The starting design is a nanobody (VHH) modelled against a tail assembly chaperone from Alphaproteobacteria, possibly just one domain of it. It sits on a mostly helical surface and touches it with all three CDRs. Every structure and change in binding here is predicted, not measured.

Target sequence: MDFDDQLRRYFGTDDLTTIAPTTLEVGIDRMKVDFGMEKDSSRKFALWTLMYMFGAAPDLDVAFKSEEDREAARDFMDMMAKAAGE

Starting nanobody: QVQLVETGGGLVQPGGSLRLSCTASGYPIIAYMMNWVRQAPGKGLEWLSGINGLIGLIYYVDSVKGRFTISRDNAKNTLYLQMNSLQPDDTAVYFCARSTTGSFLSTELAYWGQGTQVTVSS

Predicted complex (target, then binder):
């Protein structure tokens, strides 16, 4: 599922400029519920990265029990910080 | 380890402008919703503006729309608030603050700077 599909799923649109504040809040709440219920490691990580892009990701200790997943998340955060700083 | 330091406050005449800066250390500012909040003398906290995550969606309280502009420089890990057309009732201590909600409607502000004083007086 690509990024635009995720936006349509949680916000009903793939156009970020049209997301009203209440729609944003409801969509982020749904992401958090889905994340808490997700058992597949790959889908869980993908959903975490989506929440991270909106500044809503849970802390790594809460999000992931596996050290491998926490390390992957740290690597993702480092990569995004480098990209954003360029 | 997380620190937020505001600068740029001061005394300005009505109609004037100031730019506030907030430098974050210990984390990248794109990872969280970053906010500006103020407290006028004898009053409660008033949320003003926020920018969320890597996406960078921007929100303002109605009373500052068109006068205040939030922005950031991710390379400097710094948040800004450009304040134009300042009036005496904008006099307050201004804080930058971090939340993890991604939405200004349900904001929990966990980390705060010390604040910077803005005084608008003739």
């Amino acid at each position: 599922m690509d990024f635009d599909d995720q936006l349509r799923r949680y916000f009903g649109t793939d156009d970020l400029t049209t997301i009203a504040p209440t729609t944003l809040e409801v969509g982020i709440d749904r992401m958090k519920v889905d994340f808490g219920m997700e058992k597949d490691s790959s889908r869980k990580f993908a959903l975490w990265t989506l929440m991270y892009m909106f500044g809503a990701a849970p802390d790594l200790d809460v999000a992931f029990k596996s050290e491998e997943d926490r390390e992957a998340a740290r690597d993702f955060m480092d990569m995004m910080a480098k990209a954003a700083g360029e | 380890q997380v620190q937020l330091v505001e600068t740029g406050g001061g005394l300005v005449q009505p109609g004037g402008s100031l730019r506030l800066s907030c430098t974050a250390s210990g984390y990248p500012i794109i990872a969280y919703m970053m906010n500006w909040v103020r407290q006028a003398p004898g009053k409660g906290l008033e949320w003003l503006s926020g920018i969320n995550g890597l996406i960078g969606l921007i929100y303002y309280v109605d009373s500052v729309k068109g006068r205040f502009t939030i922005s950031r420089d991710n390379a400097k890990n710094t948040l800004y608030l450009q304040m134009n057309s300042l009036q005496p009732d904008d006099t307050a201590v201004y804080f930058c603050a971090r939340s993890t909600t991604g939405s200004f409607l349900s904001t929990e502000l966990a980390y705060w700077g010390q604040g910077t004083q803005v005084t608008v007086s003739s």

Numbering is sequential along each chain, not an antibody scheme. In CDR2, L54 and I55 make backbone hydrogen bonds with target M53, while L57 and Y59 rest on target L24. In CDR1, P28, I30 and A31 meet target A81, M80/A84 and Y52, respectively. CDR3 residues 103 to 106 lie along target P21, T22 and E25. Each mutant is built on the best design so far, which I call the template.

## Mutant 1: I30V/Y32F/S106K

Variant I30V/Y32F/S106K has lower predicted affinity than the template. Beforehand, I30 packs against target M80 and A84, Y32 grazes target G55 and D59, and S106 hydrogen bonds to target E25. Lysine might seem a natural partner for that glutamate, but the mutant cannot be placed reliably, so there is no telling whether they pair or which substitution hurts.

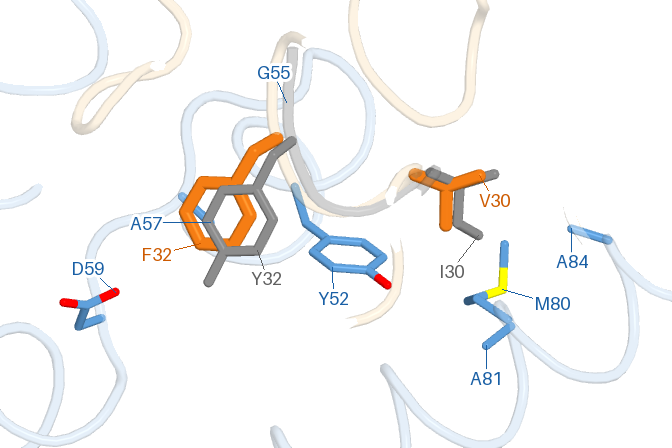
I30V and Y32F near target G55, D59, M80 and A84, with old side chains gray, new ones orange and target residues blue. Only one of the repeated predictions is pictured each time, with dashes for its possible hydrogen bonds; the text goes by what most predictions agree on, which may be fewer bonds.

## Mutant 2: I30M/I55L/G102M/S106R

For the I30M/I55L/G102M/S106R variant, predicted affinity declines sharply. The substitutions reshape two hydrophobic contacts and replace the serine that bonds to target E25. They also add a long side chain at G102, which only skirts target L24, I28 and residues 54 to 56. Crowding is plausible, but without a dependable pose it remains a guess.

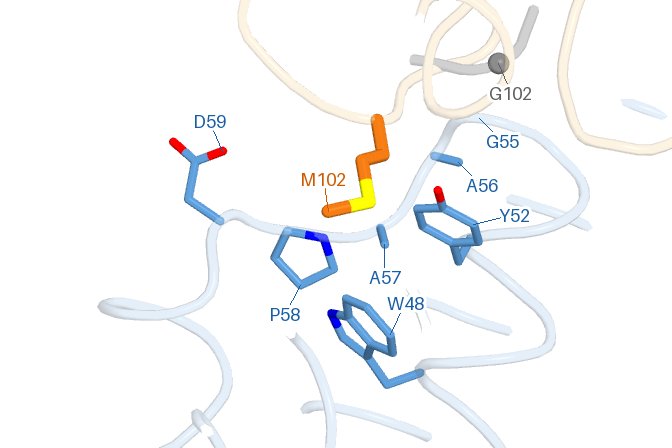
G102M laid onto the template's pose, near target W48, Y52 and residues 55 to 59.

## Mutant 3: Y59L

Incorporating Y59L is predicted to reduce affinity greatly. This is a lone substitution, so the loss belongs to binder position 59. The tyrosine lies against target P21 and L24, and with leucine no convincing complex emerges. I infer that being hydrophobic is not enough here: leucine lacks the reach, the flat ring and the hydroxyl of tyrosine.

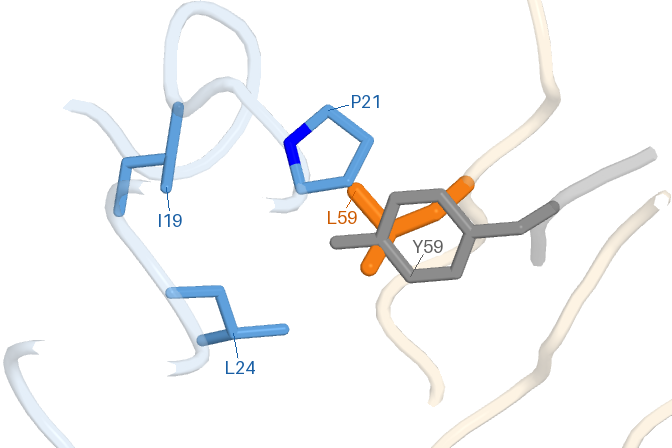
Y59L beside target I19, P21 and L24.

## Mutant 4: P28L/N52D/I55V

Variant P28L/N52D/I55V falls far below the template in computed affinity. In the template, P28 touches target A81, N52 brushes target L24, M53 and F54, and I55 sits against target L16, M53 and F54. An aspartate beside such a greasy patch could be costly to desolvate. However, the mutant's pose is uncertain, and none of the three substitutions can be singled out.

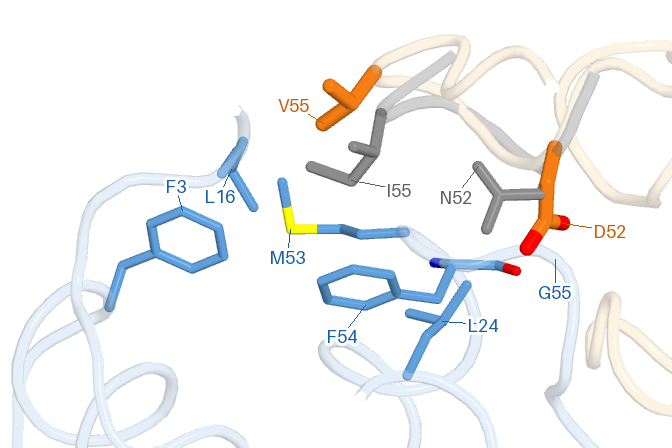
I55V and N52D laid onto the template's pose, near target L16, L24, M53 and F54.

## Mutant 5: I55F/Y59L/T101W

For I55F/Y59L/T101W, modelled affinity drops steeply, and no trustworthy pose is found. Y59L is already damaging alone and could account for this. The other two substitutions add bulky rings, one at the target's L16/M53/F54 patch and one near its I28 and K32, but their own effects are hidden.

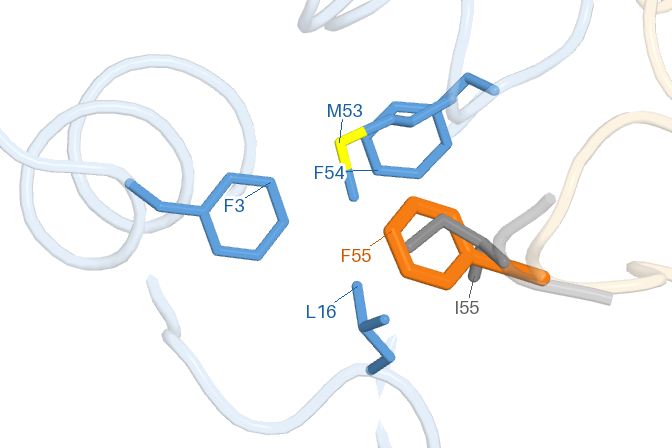
I55F with target F3, L16, M53 and F54.

## Mutant 6: I30A/I55M/L105K

Incorporating I30A/I55M/L105K is expected to weaken binding severely. Alanine trims the side chain that reaches target M80 and A84, methionine makes binder position 55 longer and more flexible, and lysine puts a charge where L105 lies on target P21, T22 and E25. Poorer packing across all three CDRs is a reasonable reading, though there is no reliable structure to check it against.

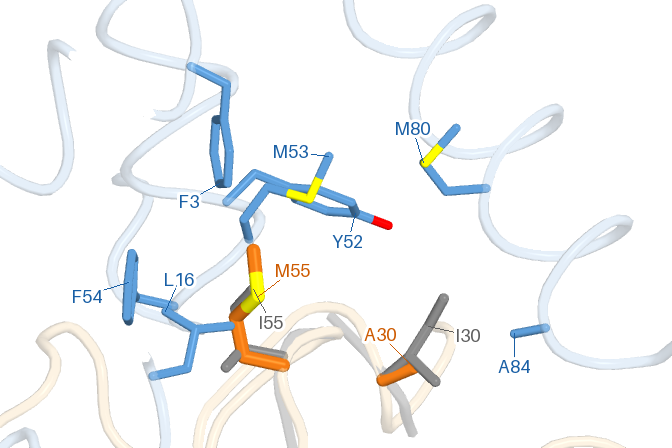
I55M and I30A with target L16, M53, F54, M80 and A84.

## Mutant 7: I55W/G102I/S103N

Variant I55W/G102I/S103N has much lower predicted affinity than the template, which is still the starting design. Tryptophan needs far more room than I55 occupies against target L16, M53 and F54. In CDR3, isoleucine replaces a flexible glycine, and asparagine alters the contact with target E25. The added bulk may not fit, but the mutant's placement is too uncertain to say.

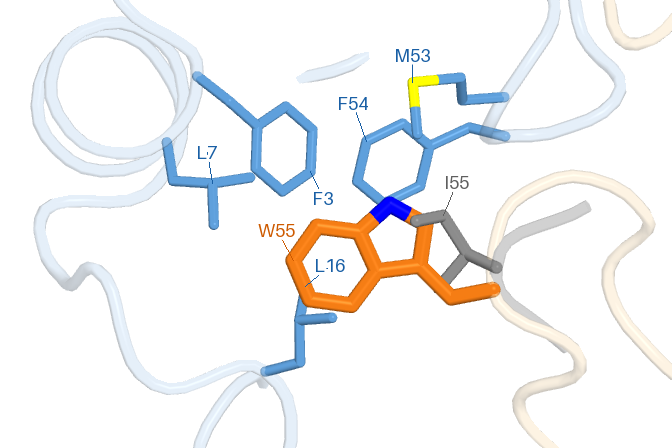
I55W laid onto the template's pose, among target F3, L7, L16, M53 and F54.

## Mutant 8: P28R/I55V/T101D/S103R

For the P28R/I55V/T101D/S103R variant, predicted affinity improves, and it becomes the template. Where S103 merely touches target E25, R103 forms salt bridges with both E25 and D29. D101 gains a backbone hydrogen bond to target K32. R28 still rests on target A81, and V55 keeps the packing partners and backbone bond of isoleucine.

Elsewhere, binder N52 and Y59 gain hydrogen bonds to the backbones of target F54 and I19, respectively, and L57 reaches target I19, while I30 loses target M80. Matching the charge of the acidic helix is an attractive explanation, but the four substitutions arrive together and share the credit.

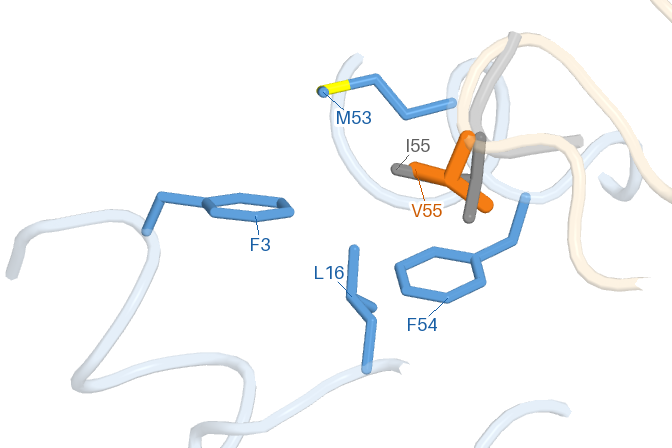
I55V against target F3, L16, M53 and F54.

## Mutant 9: V55I/D101G/R103G/L105M

Incorporating V55I/D101G/R103G/L105M is predicted to cut affinity sharply. I55 keeps the contacts of valine, G101 retains the backbone bond to target K32, and M105 only grazes target E25. The conspicuous loss is at binder position 103, where glycine gives up both salt bridges. That suggests the arginine matters, although CDR2 also loosens: N52 loses target F54 and L57 loses target I19.

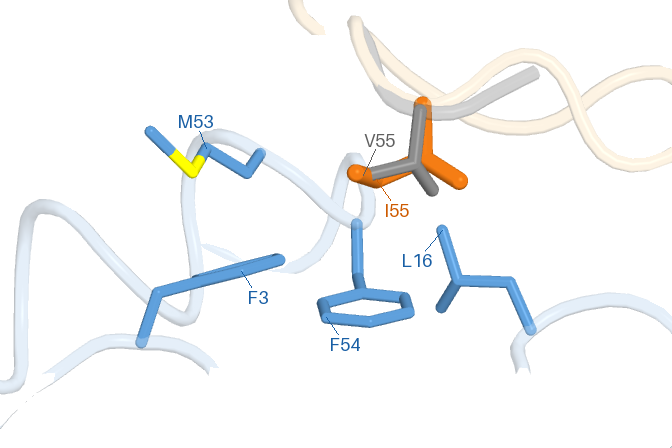
V55I against target F3, L16, M53 and F54.

## Mutant 10: L57T/Y59F/F104V

Variant L57T/Y59F/F104V is far below the template in modelled affinity and has no well-defined pose. Threonine is smaller and more polar than L57, which covers target L16 and I19. Phenylalanine cannot make the Y59 hydrogen bond to the backbone of target I19, and valine removes the ring that F104 lays on target L24. Any of these could contribute.

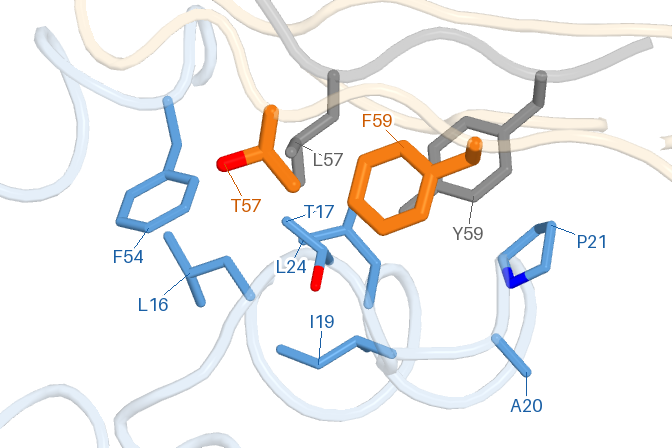
Y59F and L57T near target L16, I19, A20, P21 and L24.

## Mutant 11: N52V/L54I/F104V

For N52V/L54I/F104V, computed affinity rises, and all three substitutions are carried forward. V52 gives up the hydrogen bond to the backbone of target F54 but packs against both target L24 and F54. I54 keeps its backbone bond and its contacts with target M53 and M80, and adds target Y52. Binder position 104 shifts from target L24 to E25.

Compact, branched side chains seem to suit this hydrophobic patch, although no substitution is isolated. F104V is evidently acceptable in this company, which turns suspicion in mutant 10 toward L57T and Y59F.

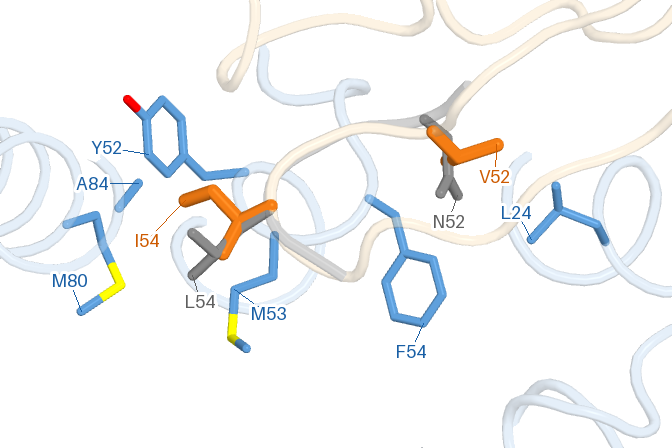
L54I and N52V with target L24, Y52, M53, F54 and M80.

## Mutant 12: D101W/V104M/L105Y

Incorporating D101W/V104M/L105Y is expected to reduce affinity. W101 trades the backbone bond to target K32 for packing against target L24, I28 and A56. M104 adds contact with target P21 and a backbone hydrogen bond to target E25, while Y105 hardly reaches the proline that leucine rests on. The contacts alone do not explain the decline, though removing a negative charge near target K32 may play a part.

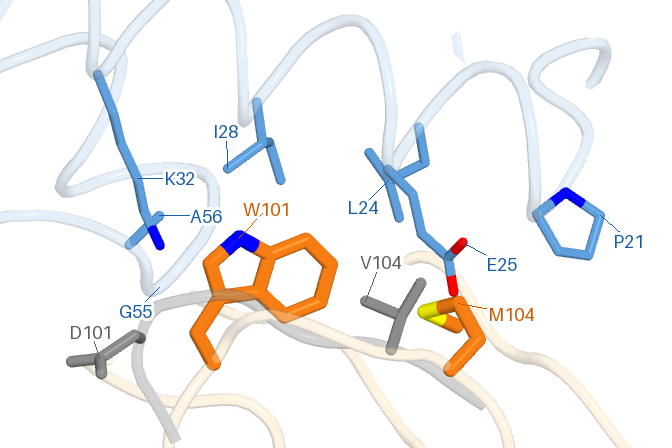
D101W and V104M near target P21, L24, E25, I28, K32 and A56.

## Mutant 13: M33I

Variant M33I has higher predicted affinity than the template and replaces it. This CDR1 residue makes little direct contact: methionine brushes target G55, and isoleucine brushes target F54 and G55. Farther away, binder R28 gains a salt bridge with target D78, and framework N74 loses contact with target A84. The benefit may be indirect, with the branched side chain changing how CDR1 sits.

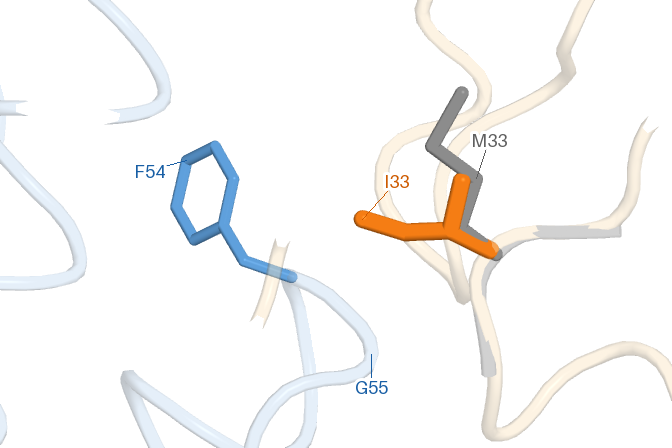
M33I beside target F54 and G55.

## Mutant 14: T100R

For the T100R variant, predicted affinity holds about steady, so the template stays. Neither threonine nor arginine makes a lasting contact with the target from this CDR3 position. Extra positive charge apparently achieves little unless it is placed within reach of a partner.

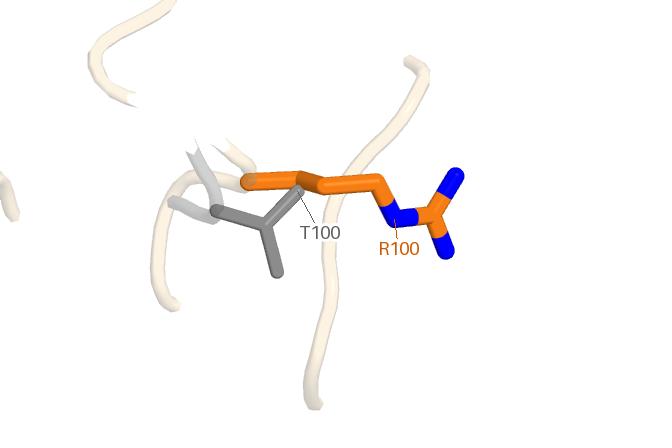
T100R, with no target residue close enough to be drawn.

## Mutant 15: I30V

Incorporating I30V leaves modelled affinity essentially unchanged, and the substitution is not kept. Both side chains only graze target A84, so there is little packing to lose. Framework N74 picks up a hydrogen bond to the backbone of that alanine without any clear benefit.

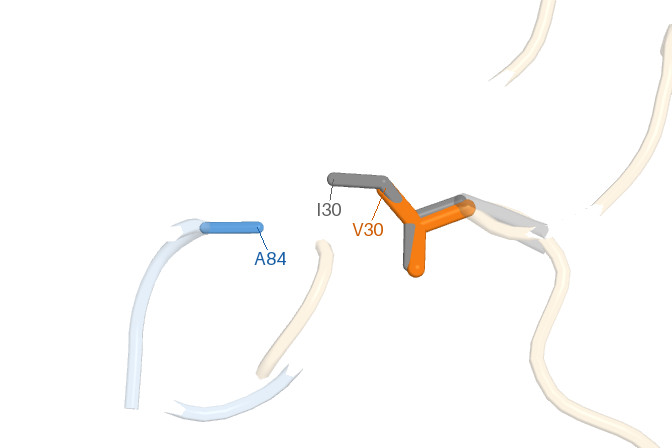
I30V beside target A84.

## Mutant 16: I30V/Y32T/Y59F/G102P

Variant I30V/Y32T/Y59F/G102P has decreased computed affinity relative to the template. Binder positions 30 and 32 remain marginal, P102 gains packing against target I28 and K32, and N74 again bonds to target A84. F59 still covers target A20, P21 and L24 but loses the hydrogen bond to target I19, and the bridge from R28 to target D78 disappears. Those polar losses may outweigh the gains, though proline could also strain CDR3.

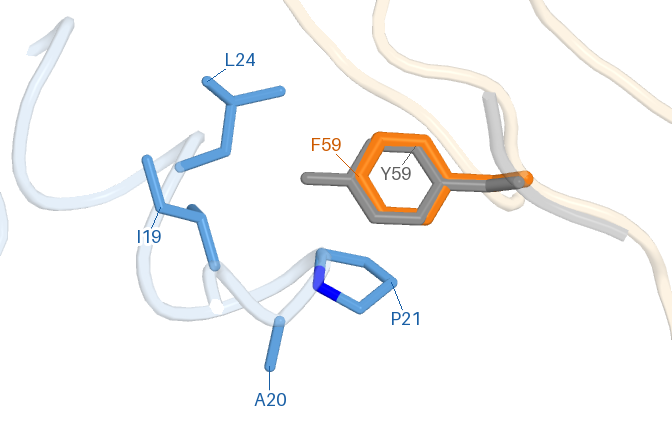
Y59F with target I19, A20, P21 and L24.

## Mutant 17: V55Y/G102Y/R103K/L105W

For V55Y/G102Y/R103K/L105W, predicted affinity declines steeply. The aromatics do find new contacts: Y55 reaches target F3, while Y102 and W105 hydrogen bond to the backbones of target A56 and P21, respectively. However, Y55 loses the backbone pairing with target M53, K103 lacks the salt bridge to target D29 and scarcely meets E25, and R28 loses target D78. The large rings may be gaining surface at the expense of more valuable interactions.

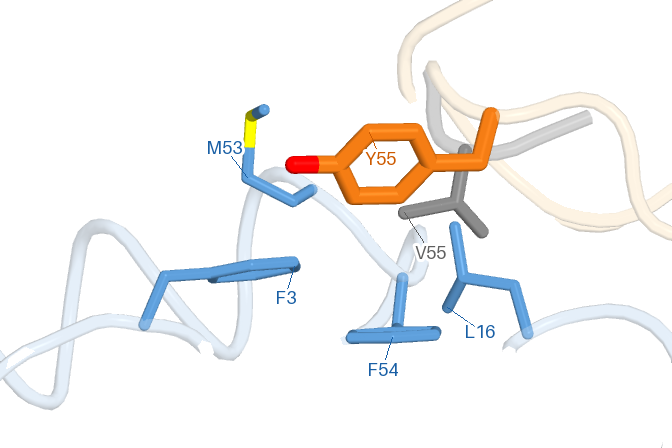
V55Y among target F3, L16, M53 and F54.

## The resulting design

The best design is mutant 13, which carries P28R/M33I/N52V/L54I/I55V/T101D/S103R/F104V. Its predicted binding is far better than that of the starting nanobody, and its interface is modelled with confidence.

Final sequence: QVQLVETGGGLVQPGGSLRLSCTASGYRIIAYIMNWVRQAPGKGLEWLSGIVGIVGLIYYVDSVKGRFTISRDNAKNTLYLQMNSLQPDDTAVYFCARSTDGRVLSTELAYWGQGTQVTVSS

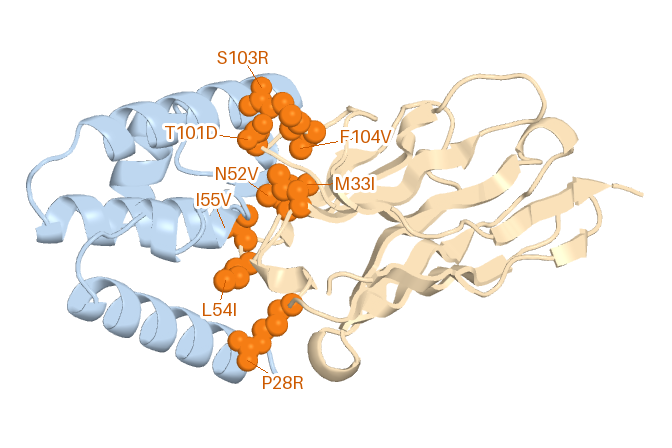
The whole final complex, with the target pale blue, the binder pale orange and side chains that differ from the start as orange spheres.

## What this target wants

The predictions favor compact aliphatic side chains in CDR2. Binder V52, I54, V55 and L57 cover the patch formed by target L16, I19, L24, Y52, M53, F54 and M80, with I54 and V55 bonded backbone to backbone with target M53. Tyrosine is preferred at binder position 59, where it lies over target A20, P21 and L24 and hydrogen bonds to the backbone of target I19.

Around that core, they favor well-placed charges: R103 for target D29 and E25, D101 for target K32, and R28 for target D78. Binder V104 and L105 add packing around target P21, and isoleucine is preferred to methionine at binder position 33 despite making little contact.

The predictions argue against leucine at binder position 59 and, less directly, against aromatics at 55, replacing G102 or R103, or a small polar residue at 57. Those last warnings come from combined substitutions, so treat them as tendencies. Above all, be wary of adding bulk that gains contacts at the cost of the backbone pairing or the salt bridges.